Engineer: The target is a DUF1801 domain-containing protein from Bacteroidota.

Target sequence: MHRDAIDHYFLSQPEPNKSCLLALRDLVLAAHNDITLTWKYRMPVFCFNGKMLCYLWTDKKDHSPYLGLVDGAQIKHPALERGSRARMSIIRIDPTANLPVKEIRALMALALLLRTKKAVKKRGTRK

Starting binder sequence: PKYRPYEKQTPEEKAAVRKRMEELAALAIKYKKTDPKKYEETKEQLIDLYPYADPGLVAEYLEAVEEAQ

Computed backbone of the complex, before any changes:
Amino acid sequence: MHRDAIDHYFLSQPEPNKSCLLALRDLVLAAHNDITLTWKYRMPVFCFNGKMLCYLWTDKKDHSPYLGLVDGAQIKHPALERGSRARMSIIRIDPTANLPVKEIRALMALALLLRTKKAVKKRGTRK
Amino acid sequence: PKYRPYEKQTPEEKAAVRKRMEELAALAIKYKKTDPKKYEETKEQLIDLYPYADPGLVAEYLEAVEEAQ
């Protein structure tokens, strides 16, 4: 059922959003072999080591795609928008322009570094 | 009463929805180990707020509920 819901989400999107969201999905999955895509909270959620890393959605007002980073508040980047969120930030994507591949790759690397950095701190001592 | 769609809400209405999310998160945590049916139902009530809230914020509350002991 989750795979059907994921496919339905992406394939039901109107163009140009559909192609943009599919490209974003592929770019996120390519960032690390251990990223998995699942259907959680009725949206496409990407997990790393069993925890939500990021998600894809569309703006309620102008319908533009965006990538939401769960740890985004810890990342300083001009493309990230926090809004009223306590932990998460988003990067808005223009579906009619070229995908900002280098920028998304950089943000994904920072998000993954935070997760591996947290894992090292948990296993390391307080020293 | 129902909330207006998020993009039409005033700051006061957005605060009311945030307060409702906090209440539902607290209820879900209460039920997490005591009533599995109400736990799942309360999480669904949080998800039902997507038209009335920022979906990232809704997801933040749901993640906090799942992480809670």

Analyst: Every structure and outcome here comes from a computational prediction, with nothing measured in a lab.

Engineer: The first trial changes the binder's K to M at position 43, in helix 2. What happens?

Analyst: K43 has no lasting contact with the target, yet computed binding goes down sharply. The binder can no longer be placed reliably, and the contacts don't explain why.

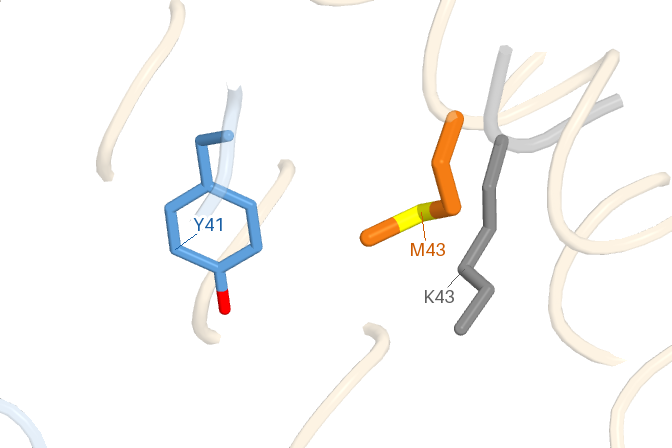
K to M at position 43, with the old side chain gray, the new one orange and target Y41 blue. These views use one predicted model apiece and draw its polar contacts as dashes; some don't hold up in repeat predictions, and the text doesn't count them.

Engineer: What about E to G at position 44, E to A at 60 and E to M at 63?

Analyst: In helix 2, E44 forms a salt bridge with target R42. In helix 3, E60 hydrogen-bonds to the target backbone at A86, R87 and M88, while E63 engages target K40, Y41 and M52. The variant underperforms badly in silico, with no dependable binding arrangement. Removing acids from a positively charged interface probably hurts, though no single change is isolated.

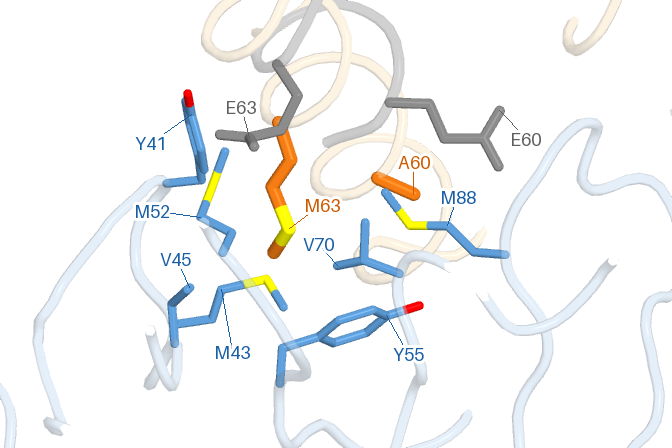
E to M at position 63 and E to A at 60, with target Y41, M52 and M88.

Engineer: And E to Q at position 44, D to A at 54 and E to R at 60?

Analyst: E44 pairs with target R42, loop residue D54 pairs with target R85, and E60 holds the target's A86 to M88 backbone. The predicted effect is strongly negative, and the binder's placement becomes uncertain. Lost acids and an added positive charge may both conflict with the target's arginines.

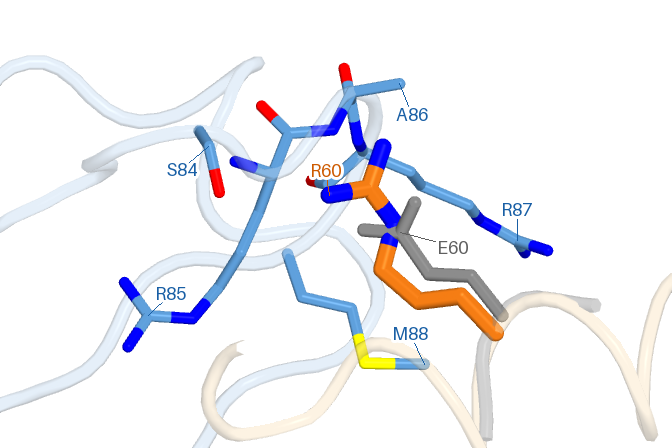
E to R at position 60, overlaid on the earlier design's pose beside target S84 to M88.

Engineer: What does A to G at position 53 do?

Analyst: A53, in the loop before helix 3, only grazes target K60. Computed binding drops steeply. Glycine makes no consistent contact, and binder E67 loses its salt bridge to target R87. A more flexible loop might position helix 3 less well.

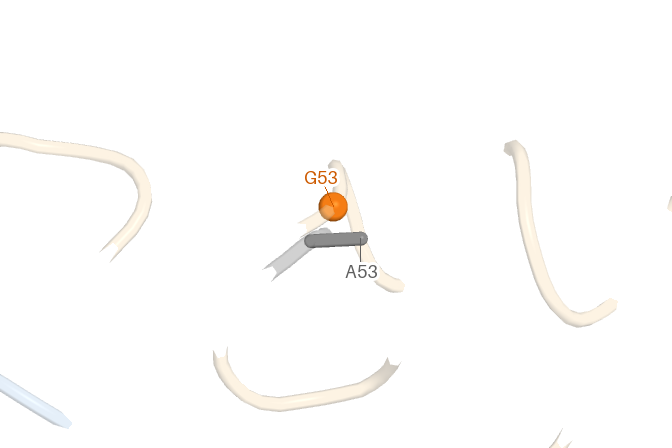
A to G at position 53, with no target residue near enough to draw.

Engineer: Suppose we combine A to W at position 53, P to F at 55 and L to M at 62?

Analyst: A53 brushes target K60, while P55 and L62 in helix 3 rest against target W57 and Y41 respectively. This combination heavily underperforms in silico and gives no trustworthy complex. The new rings may be too bulky, but the changes can't be separated.

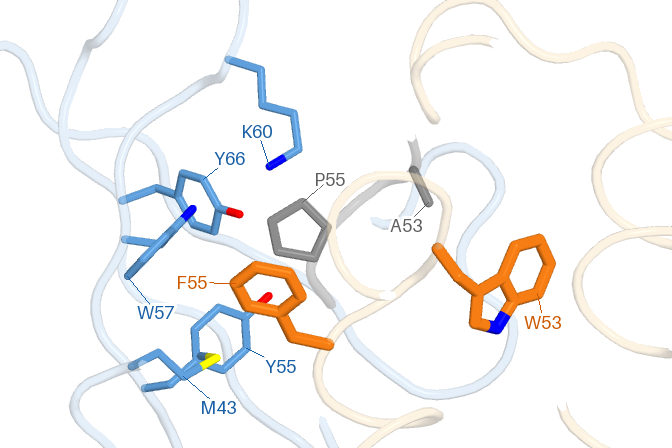
P to F at position 55 and A to W at 53, with target Y55, W57 and K60.

Engineer: How about A to L at position 59?

Analyst: A59, in helix 3, just reaches target Y41, M43, M52 and M88. Computed binding goes up greatly, and L59 enters the working design. Leucine nestles against those residues and target Y55, probably filling a hydrophobic pocket that alanine leaves partly empty.

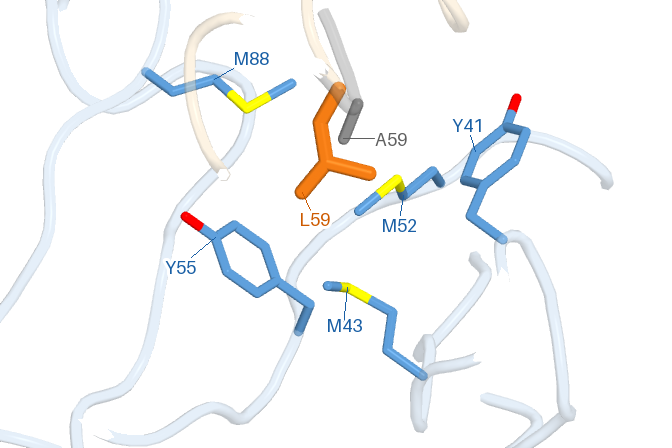
A to L at position 59, among target Y41, M43, M52, Y55 and M88.

Engineer: What follows from E to P at position 66?

Analyst: E66, late in helix 3, forms a salt bridge with target K40. The predicted effect is very negative, with no reliable placement. Proline lacks the backbone hydrogen that a helix uses for bonding, so it likely distorts this stretch.

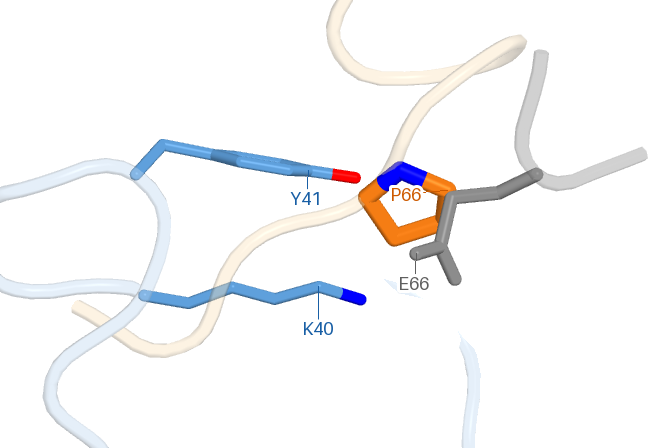
E to P at position 66, overlaid on the earlier design's pose beside target K40 and Y41.

Engineer: And L to T at position 62?

Analyst: L62 leans on target Y41. With threonine, computed binding falls a long way, and no convincing complex emerges. A smaller, more polar side chain probably covers the tyrosine ring poorly.

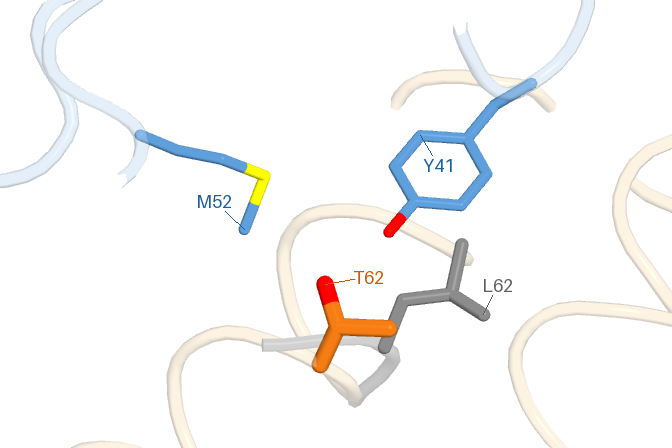
L to T at position 62, with target Y41 and M52.

Engineer: How does E to F at position 60 fare?

Analyst: E60 lies along the target's R85 to M88 loop, hydrogen-bonding to its backbone. The variant underperforms by a wide margin in silico. Phenylalanine only skims target M88, and binder L59 loses its packing there. The likely problem is that the ring cannot replace the carboxylate's hydrogen bonds.

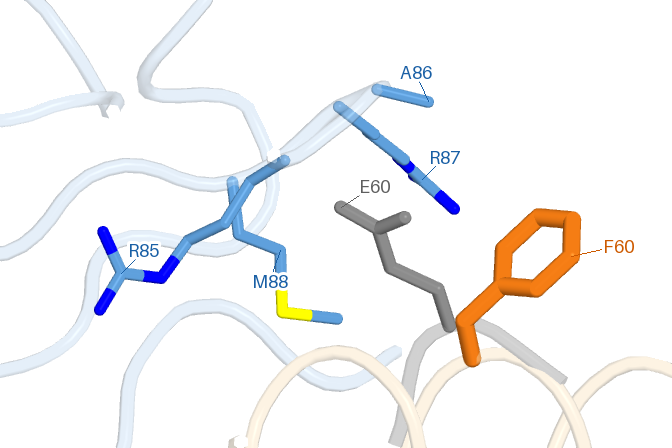
E to F at position 60, beside target R85, A86, R87 and M88.

Engineer: What about E to W at position 60?

Analyst: This replaces the same glutamate on the same target loop, and the predicted effect is again strongly negative. Tryptophan lies against target R87, but the backbone bonds disappear, as does binder E67's salt bridge to that arginine. Bulk seems a poor substitute for hydrogen bonding here.

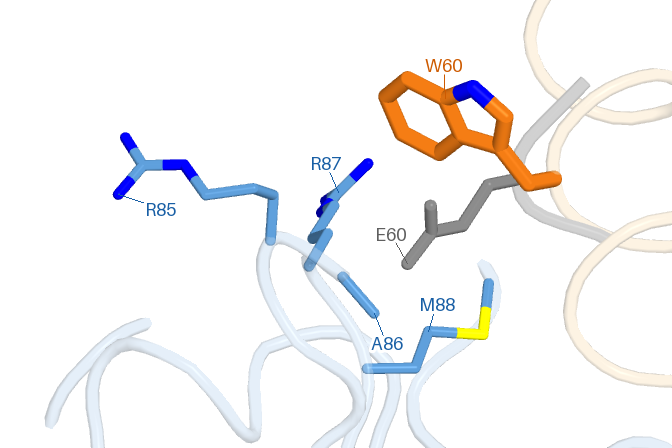
E to W at position 60, beside target R85, A86, R87 and M88.

Engineer: And L to F at position 59?

Analyst: L59 sits among target Y41, M43, M52, Y55 and M88. Computed binding goes far down, leaving the binder without a clear position. The pocket apparently suits leucine but cannot accommodate a larger, rigid ring.

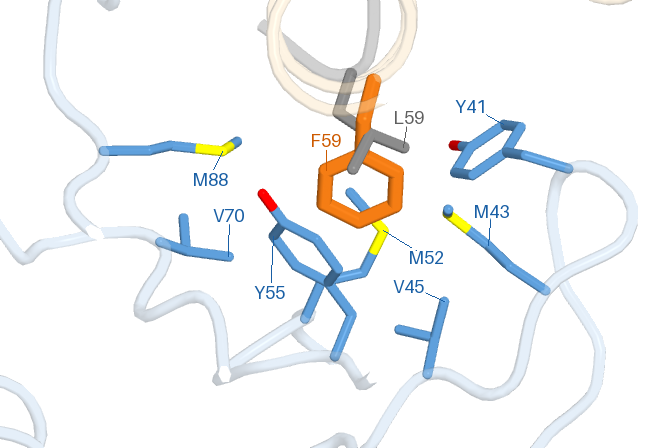
L to F at position 59, with target Y41, M43, M52, Y55 and M88.

Engineer: What does E to I at position 67 do?

Analyst: E67, near the end of helix 3, pairs with target R87. The variant underperforms in silico. Isoleucine finds no stable partner, while binder E63 gains a salt bridge to target R87 and loses its hydrogen bond to target Y41. A hydrophobic side chain may suit this charged edge poorly.

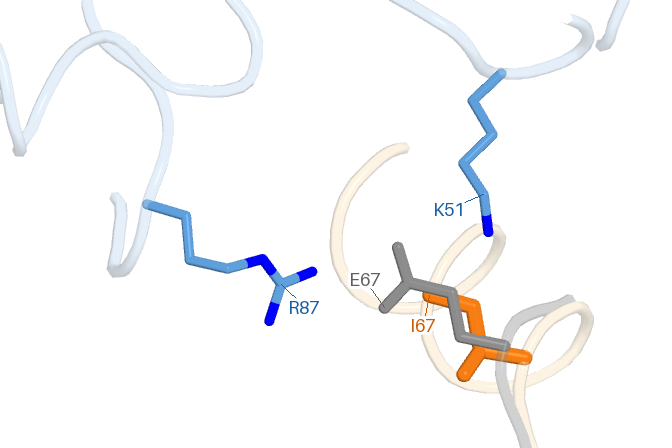
E to I at position 67, with target K51 and R87.

Engineer: Take E to D at position 44, G to S at 56 and E to D at 66. What happens?

Analyst: E44 and E66 pair with target R42 and K40, and G56 in helix 3 lightly contacts target Y55, R85 and M88. Computed binding holds level, so the changes aren't kept. S56 hydrogen-bonds to target R85, and D66 engages target K40 and Y41. However, D44 hardly reaches target R42, and binder D54 loses its salt bridge. Gains and losses may cancel.

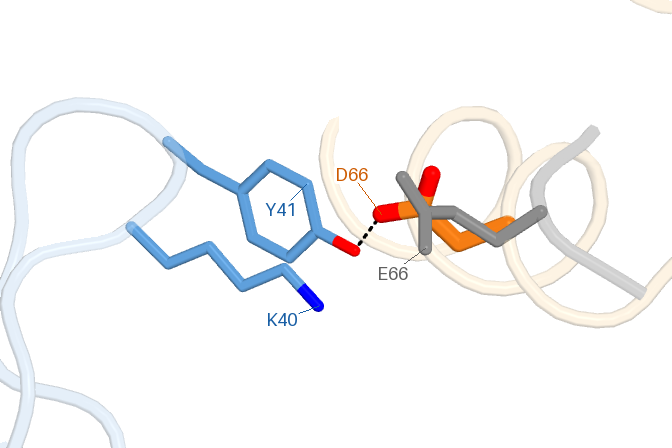
E to D at position 66, with target K40 and Y41.

Engineer: And E to L at position 7, L to K at 57 and L to I at 62?

Analyst: Loop residue E7 grazes target K60 and K61, L57 in helix 3 brushes target S84 and R85, and L62 covers target Y41. The predicted effect is neutral, and the working design stays. L7 settles against those lysines, K57 remains peripheral, and I62 retains the tyrosine contact, suggesting that a similar hydrophobic residue can serve there.

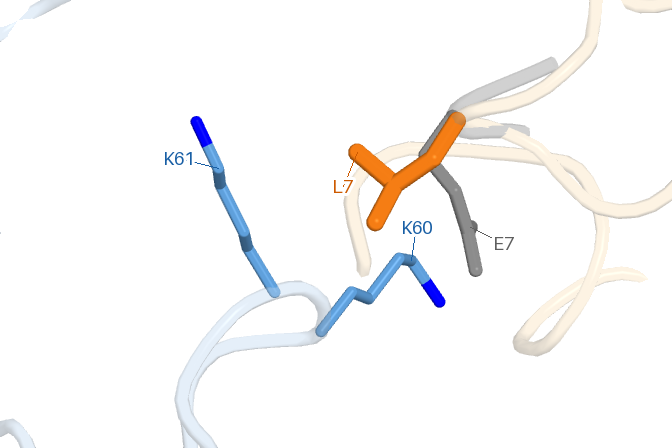
E to L at position 7, with target K60 and K61.

Engineer: What about G to A at position 56 alone?

Analyst: G56 makes only glancing contact with target Y55, R85 and M88. Alanine performs about equally in silico and isn't adopted. Its methyl meets target R85 and M88, while binder E60 loses its packing against that arginine, perhaps an even trade.

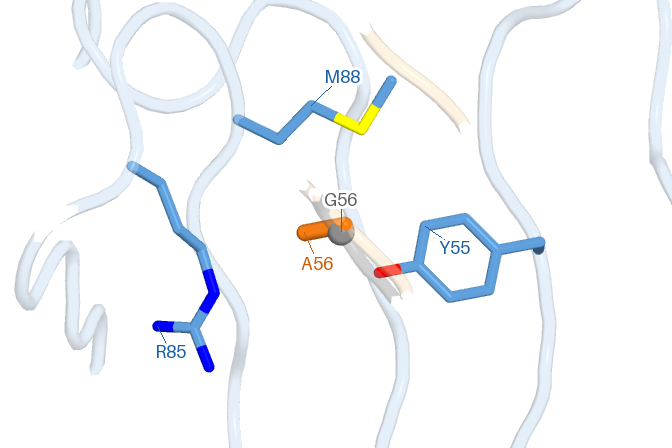
G to A at position 56, with target Y55, R85 and M88.

Engineer: How do E to D at position 44, P to V at 55 and G to S at 56 fare together?

Analyst: E44 pairs with target R42, P55 rests on target W57 and K60, and G56 skims target Y55, R85 and M88. The variant outperforms the working design in silico, so all three changes carry forward. D44 keeps the salt bridge, V55 stays against target W57, and S56 hydrogen-bonds to target Y55 and R85. Valine may help seat the serine, since D44 and S56 give no gain alongside P55 and D66, but no change is isolated.

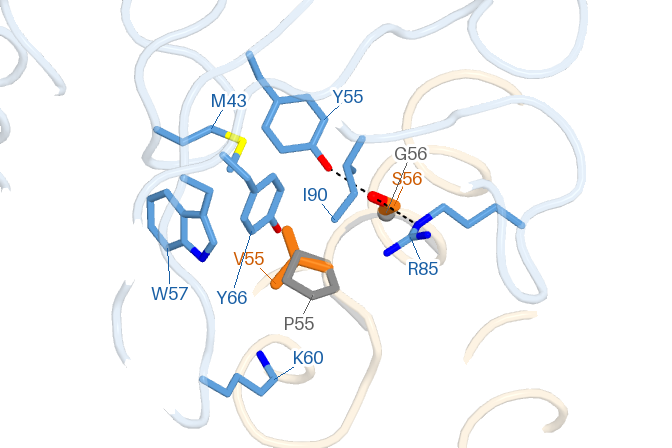
G to S at position 56 and P to V at 55, with target Y55, W57 and R85.

Engineer: Then Y to K at position 50, V to T at 55 and E to D at 66?

Analyst: Y50, in helix 2, hydrogen-bonds to target Y41's backbone and, through its own backbone, to target K60. V55 contacts target W57, and E66 pairs with target K40. Computed binding is essentially unchanged, and the working design stands. The replacements preserve those contacts, which probably explains the tolerance. K50 also bonds to target R42's backbone and T55 to target K60, while binder L59 loses its packing with target M52.

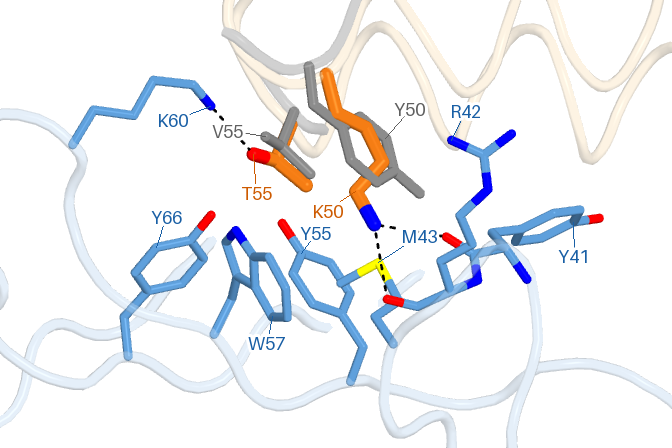
Y to K at position 50 and V to T at 55, with target Y41, R42, W57 and K60.

Engineer: What about S to A at position 56, E to L at 66 and E to Q at 67?

Analyst: S56 bonds to target Y55 and R85, while E66 and E67 pair with target K40 and R87. The variant roughly ties in silico and isn't kept. Those polar links vanish, but A56 still fits against target R85 and M88, and binder E63 gains packing with target Y41. The links appear dispensable in this combination.

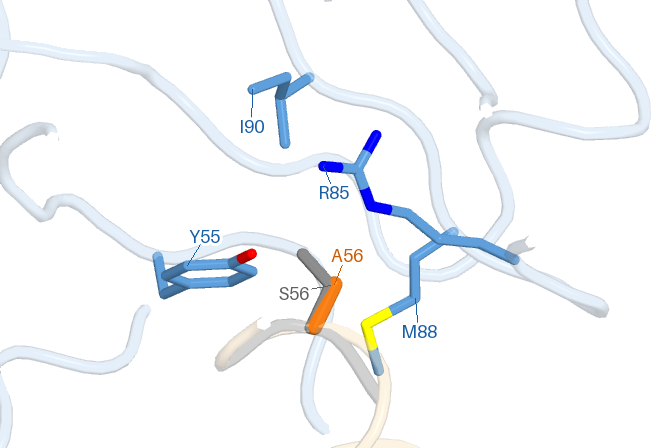
S to A at position 56, with target Y55, R85, M88 and I90.

Engineer: And P to Y at position 51, A to D at 53 and D to E at 54?

Analyst: In this binder loop, P51 grazes target K60, A53's backbone bonds to that lysine, and D54 pairs with target R85. The predicted effect is negative. Y51 and D53 make only faint contact. E54 bonds to target Y66 but loses the salt bridge and approaches target D59, and binder D44 loses its salt bridge too. Like-charge repulsion and a reshaped loop may both contribute.

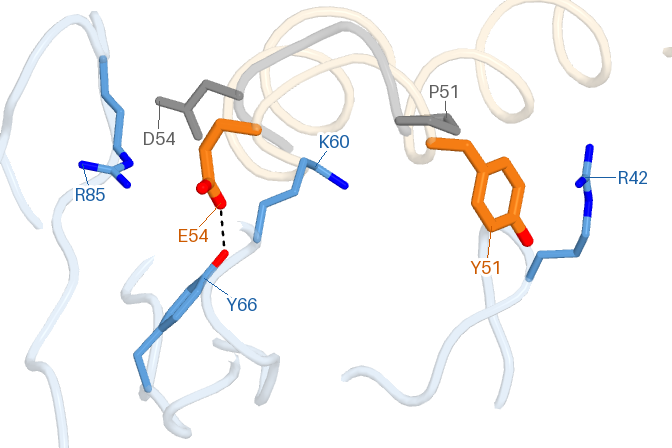
D to E at position 54 and P to Y at 51, with target R42, K60, Y66 and R85.

Engineer: Which design is best overall?

Analyst: It carries E to D at position 44, P to V at 55, G to S at 56 and A to L at 59. It far outperforms the start in silico, with a confidently predicted interface.

Final binder sequence: PKYRPYEKQTPEEKAAVRKRMEELAALAIKYKKTDPKKYEETKDQLIDLYPYADVSLVLEYLEAVEEAQ

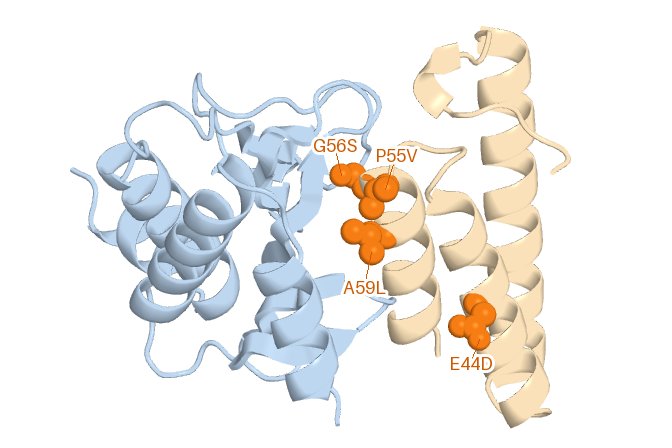
The final complex, with the target pale blue, the binder pale orange and side chains that differ from the start as orange spheres.

Engineer: What does this target want from a binder?

Analyst: The predictions favor a fitted hydrophobic center surrounded by acids. The clearest preferences are leucine at binder position 59, in the pocket of target Y41, M43, M52, Y55 and M88, and glutamate at 60, bonding to the target's A86 to M88 backbone. Position 62 favors a leucine-sized hydrophobic residue against target Y41.

Around these, the best design has valine at 55 against target W57, a small residue at 56, and acids at 44, 48, 54, 66 and 67 facing target R42, R85, K40 and R87, though the acids at 66 and 67 can be replaced in at least one combination. The predictions argue against aromatic rings at 59 or 60, threonine at 62, proline at 66, isoleucine at 67, glycine at 53, methionine at 43, and stripping several acids along with binder E60.